Biochemist: The target is uridylate kinase from Buchnera aphidicola subsp. Cinara cedri, an enzyme that phosphorylates UMP to UDP.

Its sequence is: MKKKIKYNRILLKISGEFLSSKKTFNINTIFITKLIKQIKLLTNLGVQIGLVIGGGNLFRGSDLEKIGMRRSISDKIGMLSTVMNGLLLHEFMQTANIKSKIFSSTLLEGICERYHIDKAIKCLEKKSVAIFCFGLGIPFFTTDSAACIYGTEIKANILLKATKVDGVYSSDPILNKSAILYKNLSYKDILRKELKVMDYTSLILAYENKLPILVFNMYDPEILYKIIIEKSNIGTLIK

The starting minibinder, 71 residues long, is: MSSEDKERIKKLIKLFLKFLIDLGFDPKEGKKILKKFFKEASKEYDLSAEEQLELREDLLKLFIKEFKKNK

Predicted complex (target, then binder):
């Protein structure tokens, strides 16, 4: 029995915090191994994957600001941290026989290829995972903003934003057991209800480019497969 | 901050205003949301008090103009 695939090309955004561990030299190999298995399943099904990974596991902006670091410098450290995380994921993919290529918004000679839209699209069409690092290369823009721009430029069907809960709730579900999970939200709903999804710049970029966003629980077993199957109703869809 | 950064911020504010209008907020509700956006953007871009005052006045003028034109 064949199941139809809902999304042929996705932009997957993962926070750097998913990669951290207090053990194993600050690397969460259990999470990474599970992520790589899910990516392999999707690529075997023909799904083209752009990946944006954050850097907060290595350096947190709030911690750097507490020691008096200038914002422009902490942003650069964060962008470099995304490159380190991208190299890490690339190595795990190579070990698992998943083709992947790392792109950076700035020239990092001897480390990875510079981002070009045409090269990224060709990478995806060859069933190689495209890993986007260094954000947009501009201070004051988040990795969520980078995901919106790269997702738009590669013509992804959807932006998959990984979180630690089942989607967007009316209030923090960890603190309030009465919090309600939204299945569908408009951009107007998000602003009116003051929901914490992503920064306003990222919301504007997604809205202007008609890029749907799905917010989901990355810890849910087989979650990426469940998301791409036709008629799935997982997480919170924003359009 | 540089003149390029000021121009970029003005473009972002204008885009956010268009965003609110396209979403169909009335002027009162839109103004409330825009003020919150400006407060967050001022922190994110590390604006001085003088820069915040200058941009706030420009934003208010633009808000009145754009809501009259599109409403």
């Amino acid at each position: 029995m064949k199941k139809k695939i809902k999304y042929n090309r996705i932009l997957l955004k993962i926070s750097g915090e998913f990669l951290s561990s207090k053990k194993t030299f600050n690397i969460n190999t259990i999470f990474i191994t599970k992520l790589i298995k899910q990516i392999k399943l999707l690529t075997n099904l023909g799904v083209q994957i752009g990946l944006v990974i954050g850097g907060g596991n290595l350096f947190r902006g709030s911690d750097l600001e507490k020691i008096g670091m200038r914002r422009s410098i902490s942003d650069k450290i964060g962008m470099l941290s995304t490159v380190m995380n991208g190299l890490l994921l690339h190595e795990f993919m190579q070990t698992a026989n998943i083709k992947s290529k790392i792109f950076s918004s700035t020239l990092l000679e001897g480390i990875c290829e510079r981002y070009h839209i045409d090269k990224a699209i060709k990478c995806l069409e060859k069933k190689s995972v495209a890993i986007f690092c260094f954000g947009l290369g501009i201070p004051f823009f988040t990795t969520d903003s980078a995901a919106c721009i790269y997702g738009t430029e590669i013509k992804a069907n959807i932006l998959l934003k990984a979180t630690k809960v089942d989607g967007v709730y009316s209030s923090d579900p960890i603190l309030n057991k009465s919090a309600i999970l939204y299945k569908n939200l408009s951009y107007k709903d998000i602003l009116r209800k003051e929901l914490k999804v992503m920064d306003y710049t990222s919301l504007i970029l997604a809205y202007e480019n008609k890029l749907p966003i799905l917010v989901f629980n990355m810890y849910d077993p087989e979650i990426l497969y469940k998301i791409i199957i036709e008629k799935s109703n997982i997480g919170t869809l924003i359009k | 901050m540089s003149s390029e950064d000021k121009e970029r911020i003005k473009k972002l504010i204008k885009l956010f205003l268009k965003f609110l209008i396209d979403l169909g907020f009335d002027p009162k509700e839109g103004k409330k949301i825009l003020k919150k956006f400006f407060k967050e953007a001022s922190k994110e871009y590390d604006l001085s008090a003088e820069e915040q005052l200058e941009l706030r006045e420009d934003l208010l003028k633009l808000f009145i103009k754009e809501f009259k034109k599109n409403k």

What is the site like?

Structural biologist: It is largely helical, with hydrophobic and aromatic target residues such as Tyr187, Leu191, Tyr200, Ile204 and Tyr207 among charged ones. A target loop adds Phe140 and Phe141. All structures and binding changes here are computed predictions, not laboratory measurements.

Biochemist: The first step is p.Phe19Met/p.Glu40Gln. In binder helix 1, Phe19 touches target Tyr187, Leu191, Leu203, Ile204 and Tyr207; in helix 2, Glu40 meets target Tyr200. Is the predicted effect beneficial, detrimental or neutral?

Structural biologist: Highly beneficial, so this becomes the reference, the design we build on and compare against. Met19 keeps target Tyr187, Ile204 and Tyr207, and Gln40 keeps Tyr200. Binder Leu15 and Phe16 gain target Ile204 and Leu191 respectively, while binder Asp22 is no longer near the like charge of target Glu208. Flexible methionine may let the helix settle, or neutral glutamine may suit the aromatic neighbour; their contributions can't be separated.

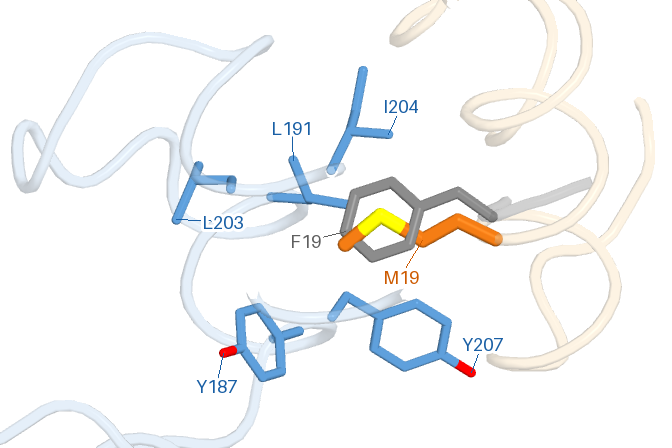
The p.Phe19Met site, with the old side chain gray, the new one orange, and target Tyr187, Leu191, Leu203, Ile204 and Tyr207 blue. Dashes in these pictures mark polar contacts in a single prediction; the text counts only contacts that most of the models share.

Biochemist: In helix 2, binder Lys36 forms a salt bridge with target Glu194. Is predicted binding preserved with p.Lys36Arg?

Structural biologist: Yes, essentially preserved. Arginine keeps the bridge and adds a hydrogen bond to the backbone of target Leu191, apparently worth little. The reference stays.

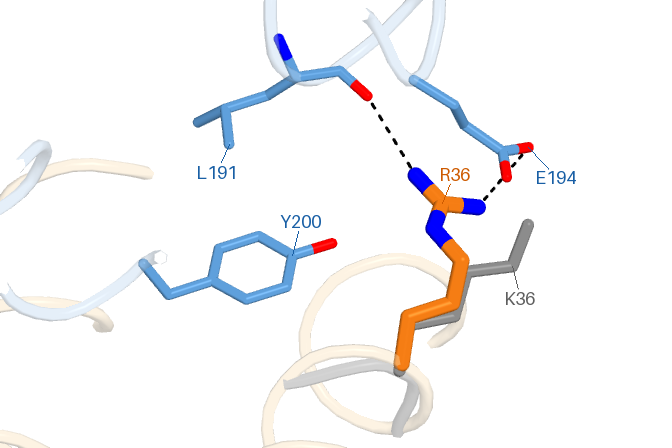
Binder p.Lys36Arg beside target Leu191, Glu194 and Tyr200.

Biochemist: Binder Leu23, in helix 1, lies against target Tyr187, Lys188 and Tyr207. Binder Tyr45, in helix 2, touches target Phe140 and hydrogen-bonds to Thr201. Would p.Leu23Phe/p.Tyr45Met make modelled binding worse or better?

Structural biologist: Worse, so both are dropped. Phe23 additionally reaches target Leu191, while Met45 keeps Phe140 but loses the hydrogen bond. The bulkier ring may fit awkwardly at 23, or methionine may be a poor substitute at 45.

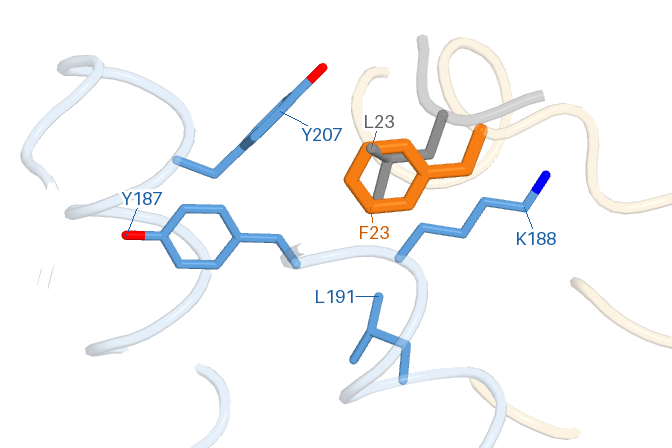
Binder p.Leu23Phe among target Tyr187, Lys188, Leu191 and Tyr207.

Biochemist: Binder Leu12, in helix 1, touches target Thr201, and binder Ile33, in helix 2, touches target Leu191. Say whether p.Leu12Met/p.Ile33Leu raises predicted binding.

Structural biologist: It doesn't; binding is flat, and neither is kept. Met12 extends to target Ile204 and Leu205, and Leu33 still meets Leu191. Extra hydrophobic contact here seems to bring no net benefit.

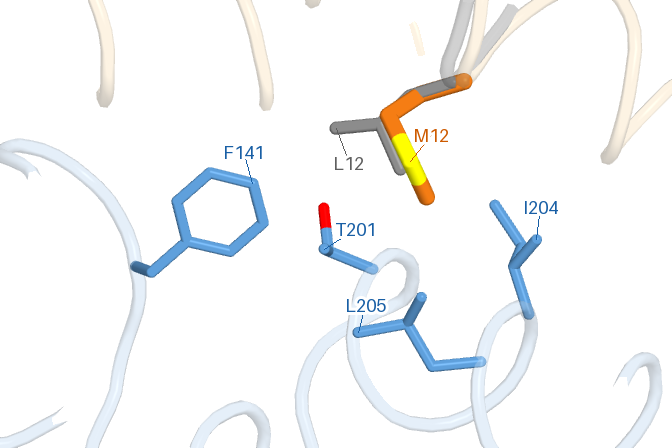
Binder p.Leu12Met near target Phe141, Thr201, Ile204 and Leu205.

Biochemist: Binder Phe25, in the loop between those helices, rests on target Lys188, Leu191 and Arg192. Is p.Phe25Val a predicted upgrade or downgrade?

Structural biologist: A large downgrade, so phenylalanine stays. Valine retains only target Lys188, probably being too short to span the surface the ring covers.

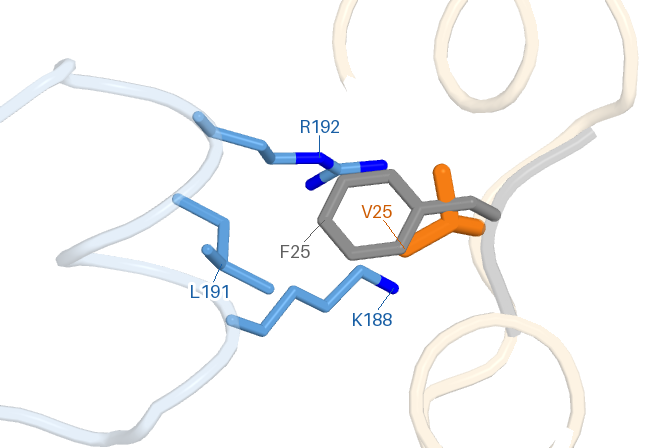
Binder p.Phe25Val with target Lys188, Leu191 and Arg192.

Biochemist: In helix 2, binder Phe37 contacts target Tyr200 and Ile204. Choose a label for p.Phe37Tyr: beneficial, detrimental or neutral.

Structural biologist: Neutral in the prediction, and not adopted. Tyrosine touches the same residues, suggesting that the ring does the work and the hydroxyl is merely accommodated.

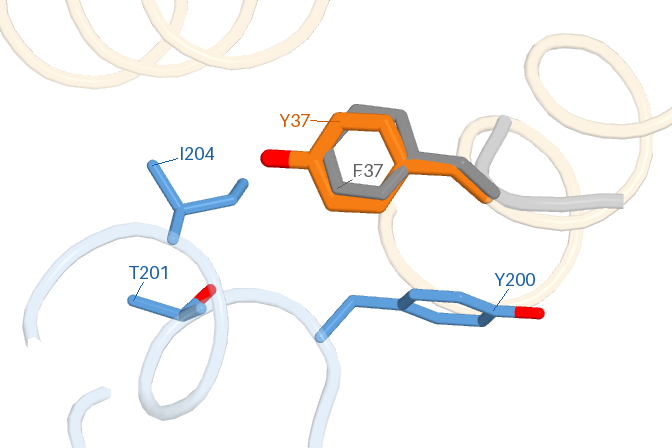
Binder p.Phe37Tyr beside target Tyr200, Thr201 and Ile204.

Biochemist: Binder Met19 sits against target Tyr187, Ile204 and Tyr207, and binder Gln40 against target Tyr200. Is binding expected to be preserved with p.Met19Tyr/p.Gln40Phe?

Structural biologist: No, predicted binding is greatly reduced, and the reference stands. The binder can't be placed reliably, so there are no new contacts to interpret. Either ring might crowd the interface, but that is conjecture.

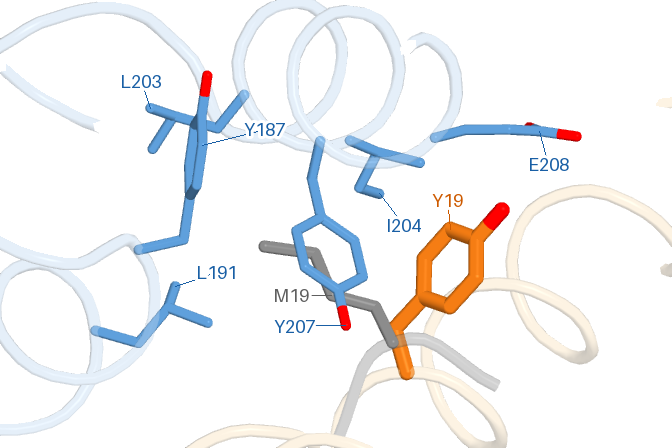
Binder p.Met19Tyr with target Tyr187, Leu191, Ile204 and Tyr207.

Biochemist: Next is p.Leu23Arg/p.Tyr45Leu. Binder Leu23 nestles among target Tyr187, Lys188 and Tyr207, while binder Tyr45 engages target Phe140 and Thr201. Would predicted binding be worse or better?

Structural biologist: Far worse, and the pair is discarded. No dependable binding arrangement emerges. A positive charge beside target Lys188, replacing hydrophobic packing, is a plausible cause, though this step alone can't assign blame.

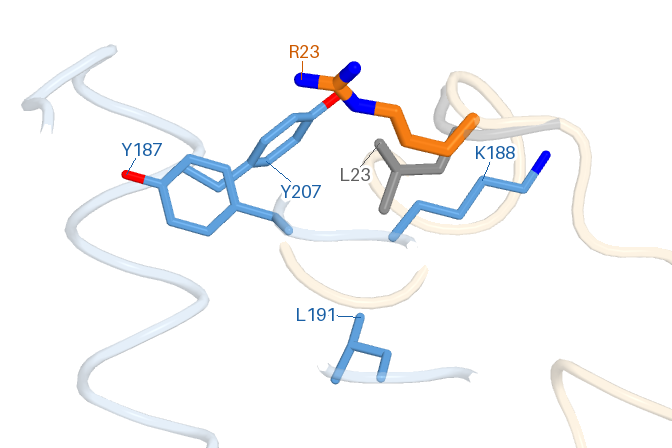
Binder p.Leu23Arg with target Tyr187, Lys188, Leu191 and Tyr207.

Biochemist: Binder Lys43, in helix 2, only grazes target Arg71, and Tyr45 again starts on target Phe140 and Thr201. Does p.Lys43Arg/p.Tyr45Leu raise computed binding?

Structural biologist: It doesn't; binding is level, and the reference holds. Arg43 remains peripheral, and Leu45 keeps target Phe140 without bonding to Thr201. Leucine's acceptability here points toward binder Arg23 as the previous step's problem.

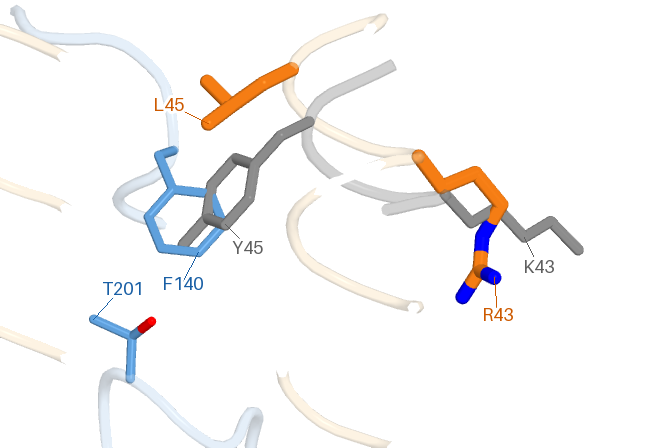
Binder p.Lys43Arg/p.Tyr45Leu, shown with target Phe140 and Thr201.

Biochemist: With p.Tyr45Phe, the binder retains the ring that meets target Phe140 but lacks the hydroxyl that bonds to Thr201. An upgrade or a downgrade?

Structural biologist: Neither; a predicted sideways move, not carried forward. Phe45 touches target Phe140 and Phe141. The hydrogen bond looks dispensable, so its loss probably doesn't explain the p.Leu23Phe/p.Tyr45Met result.

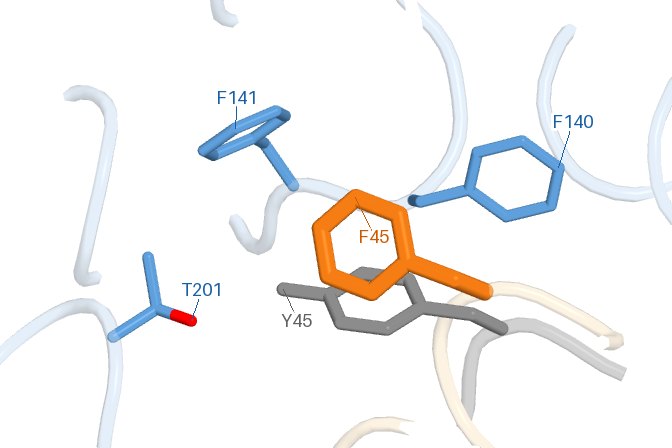
Binder p.Tyr45Phe near target Phe140, Phe141 and Thr201.

Biochemist: In helix 2, binder Glu29 makes a salt bridge with target Arg192. Is p.Glu29Trp beneficial, detrimental or neutral?

Structural biologist: Detrimental, by prediction, so glutamate stays. Tryptophan spreads over target Leu191, Arg192 and Glu194, but that bridge disappears, and binder Leu15 and Gln40 lose target Ile204 and Tyr200 respectively. Its bulk may shift the binder, and new contacts elsewhere apparently don't compensate.

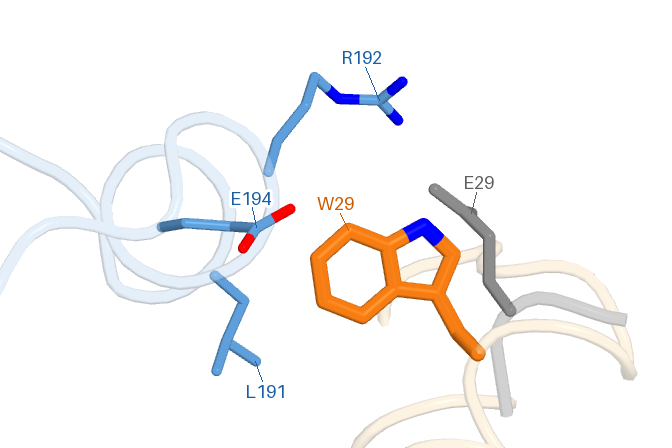
Binder p.Glu29Trp beside target Leu191, Arg192 and Glu194, with the old binder overlaid on the new pose.

Biochemist: Now p.Ile33Leu comes alone, where the binder's isoleucine leans on target Leu191. Is modelled binding preserved?

Structural biologist: Yes, essentially unchanged. Leucine makes the same contact, so either branching pattern seems to serve. The reference keeps isoleucine.

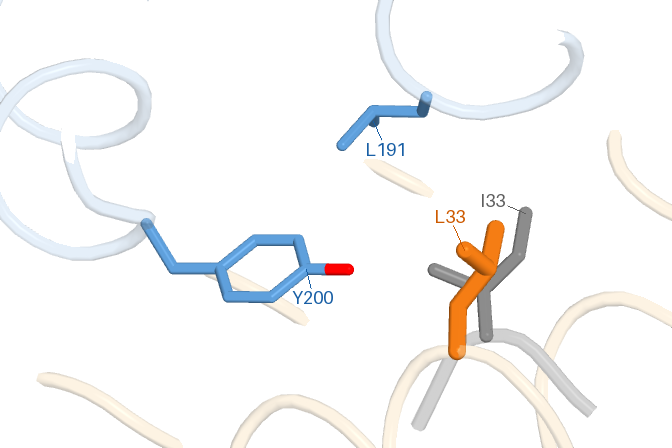
Binder p.Ile33Leu near target Leu191 and Tyr200.

Biochemist: Binder Glu44, late in helix 2, has a salt bridge and a backbone hydrogen bond with target Arg71. Hypothetically, would p.Glu44Gln make binding worse or better?

Structural biologist: Better, as modelled, and this becomes the reference. Gln44 gives up the bridge, keeps the backbone bond, and adds hydrogen bonds to target Asp199 and the backbone of Phe140. Binder Lys43 and Asp46 also engage target Arg71. The likely advantage is that an amide can donate hydrogen bonds, whereas a carboxylate cannot and would repel target Asp199.

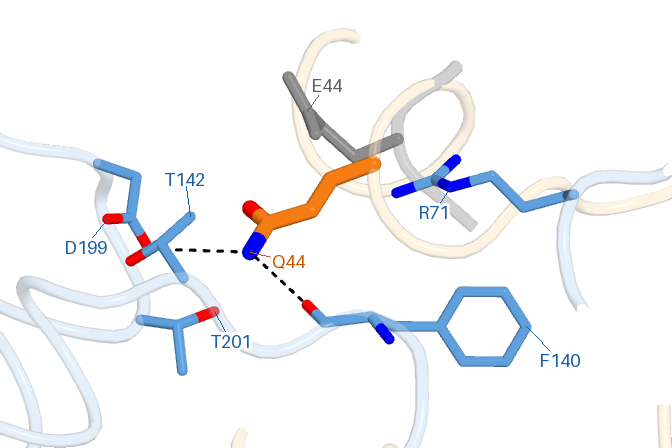
Binder p.Glu44Gln among target Arg71, Phe140, Thr142, Asp199 and Thr201.

Biochemist: Back in the loop, binder Phe25 covers target Lys188, Leu191 and Arg192. Say whether p.Phe25Pro raises predicted binding.

Structural biologist: It doesn't; it lowers it sharply and is rejected. Proline makes no consistent contact with the target. It may also constrain the loop, but the loss of the ring's reach would explain both this and the valine result.

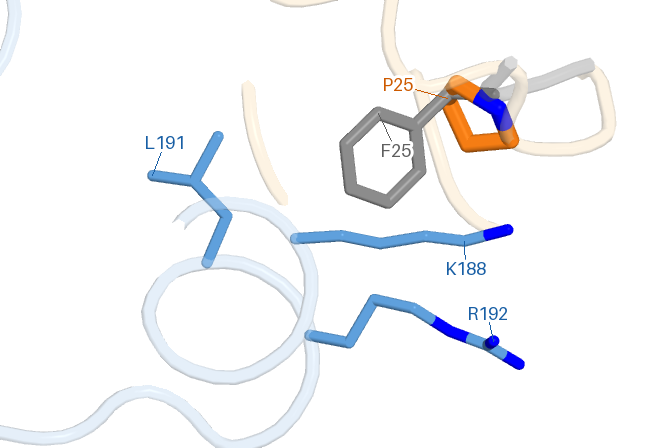
Binder p.Phe25Pro with target Lys188, Leu191 and Arg192.

Biochemist: Binder Lys36 pairs with target Glu194, while binder Leu62, in helix 3, has no lasting target contact. Is p.Lys36Arg/p.Leu62Val an upgrade or a downgrade?

Structural biologist: Neither; predicted binding is similar, and neither mutation is retained. Arg36 keeps the bridge and bonds to the backbone of target Leu191, while Val62 remains off the interface, presumably contributing little.

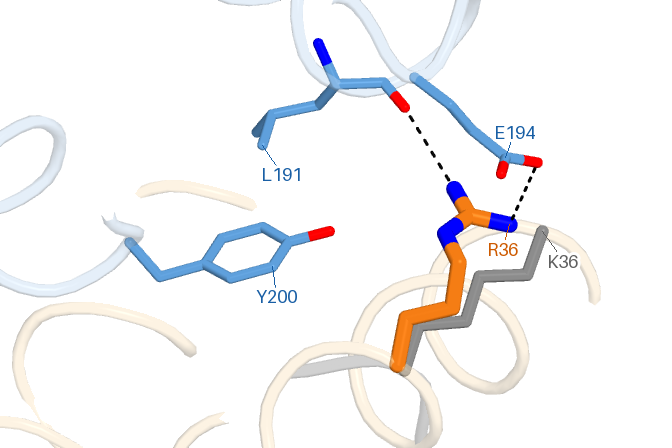
Binder p.Lys36Arg near target Leu191, Glu194 and Tyr200.

Biochemist: How would you label p.Lys36Arg alone on this reference, again replacing the lysine paired with target Glu194?

Structural biologist: Neutral, the prediction says, so lysine stays. The bridge persists, but the bond to target Leu191 is absent, which suggests that bond is incidental.

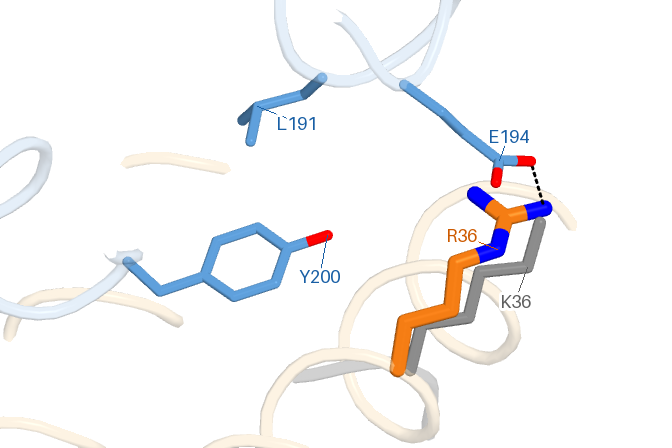
Binder p.Lys36Arg alongside target Leu191, Glu194 and Tyr200.

Biochemist: With p.Lys36Asp, the binder's charge facing target Glu194 is reversed. Is predicted binding preserved?

Structural biologist: Yes, essentially preserved, with no change of reference. Aspartate loses the bridge but touches and hydrogen-bonds to target Tyr200. Either that compensates, or the bridge matters little.

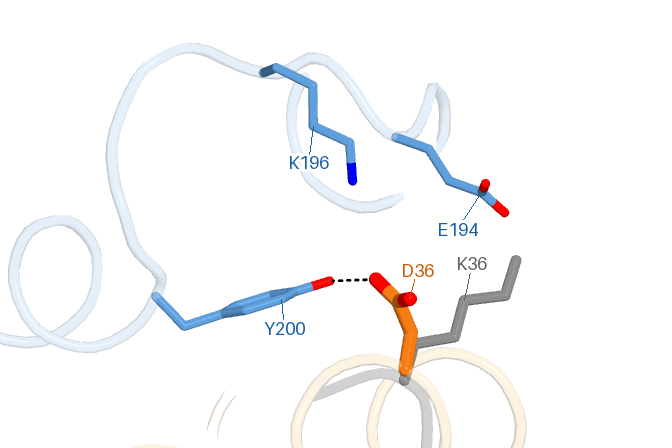
Binder p.Lys36Asp with target Glu194, Lys196 and Tyr200.

Biochemist: Binder Asp5, early in helix 1, just brushes target Pro139 and Phe140. Would p.Asp5Asn make computed binding worse or better?

Structural biologist: Neither better nor worse, and it isn't kept. Asparagine stays equally marginal, although binder Asp46 picks up target Phe140. Position 5 is probably too peripheral for its charge to matter.

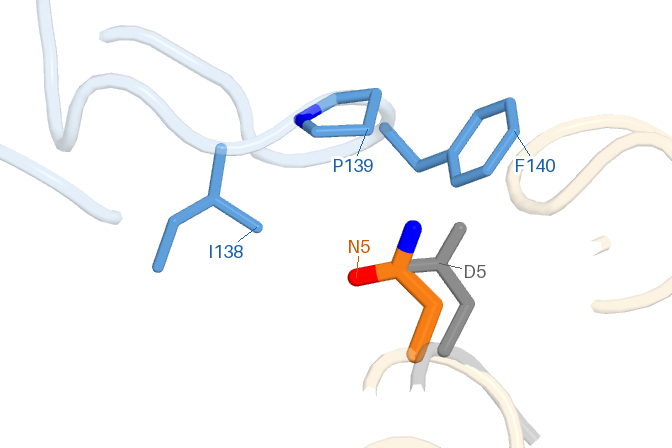
Binder p.Asp5Asn near target Ile138, Pro139 and Phe140.

Biochemist: Which design comes out best overall?

Structural biologist: The one carrying p.Phe19Met/p.Glu40Gln/p.Glu44Gln, with a confidently modelled interface and far better predicted binding than the start.

Its sequence is: MSSEDKERIKKLIKLFLKMLIDLGFDPKEGKKILKKFFKQASKQYDLSAEEQLELREDLLKLFIKEFKKNK

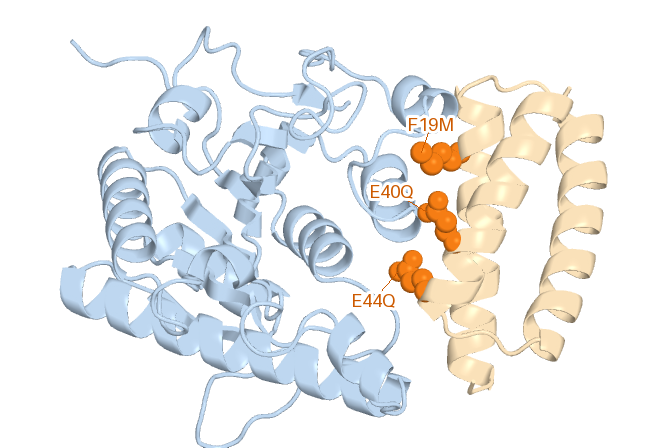
The whole final complex, with the target pale blue, the binder pale orange and the side chains changed by p.Phe19Met/p.Glu40Gln/p.Glu44Gln as orange spheres.

Biochemist: So what does this target want from a binder?

Structural biologist: The predictions favor a hydrophobic face, formed by binder Leu15, Phe16, Met19, Leu23, Ile33 and Phe37, over the target's helical patch. The clearest requirement is binder Phe25, whose large ring spans target Lys188, Leu191 and Arg192. Binder Met19 and Gln40 are favored as a pair. Among polar contacts, the predictions prefer binder Glu29 opposite target Arg192, and a neutral hydrogen-bond donor, binder Gln44, beside target Asp199 and the Phe140 backbone.

Other binder positions look permissive: 33 takes isoleucine or leucine, 37 phenylalanine or tyrosine, and 36 either charge, while 45 can cover target Phe140 without a hydroxyl. The predictions argue against small residues at 25 and tryptophan at 29. Less certainly, since they appear only in paired mutations, they also discourage arginine or phenylalanine at 23, and tyrosine at 19 combined with phenylalanine at 40.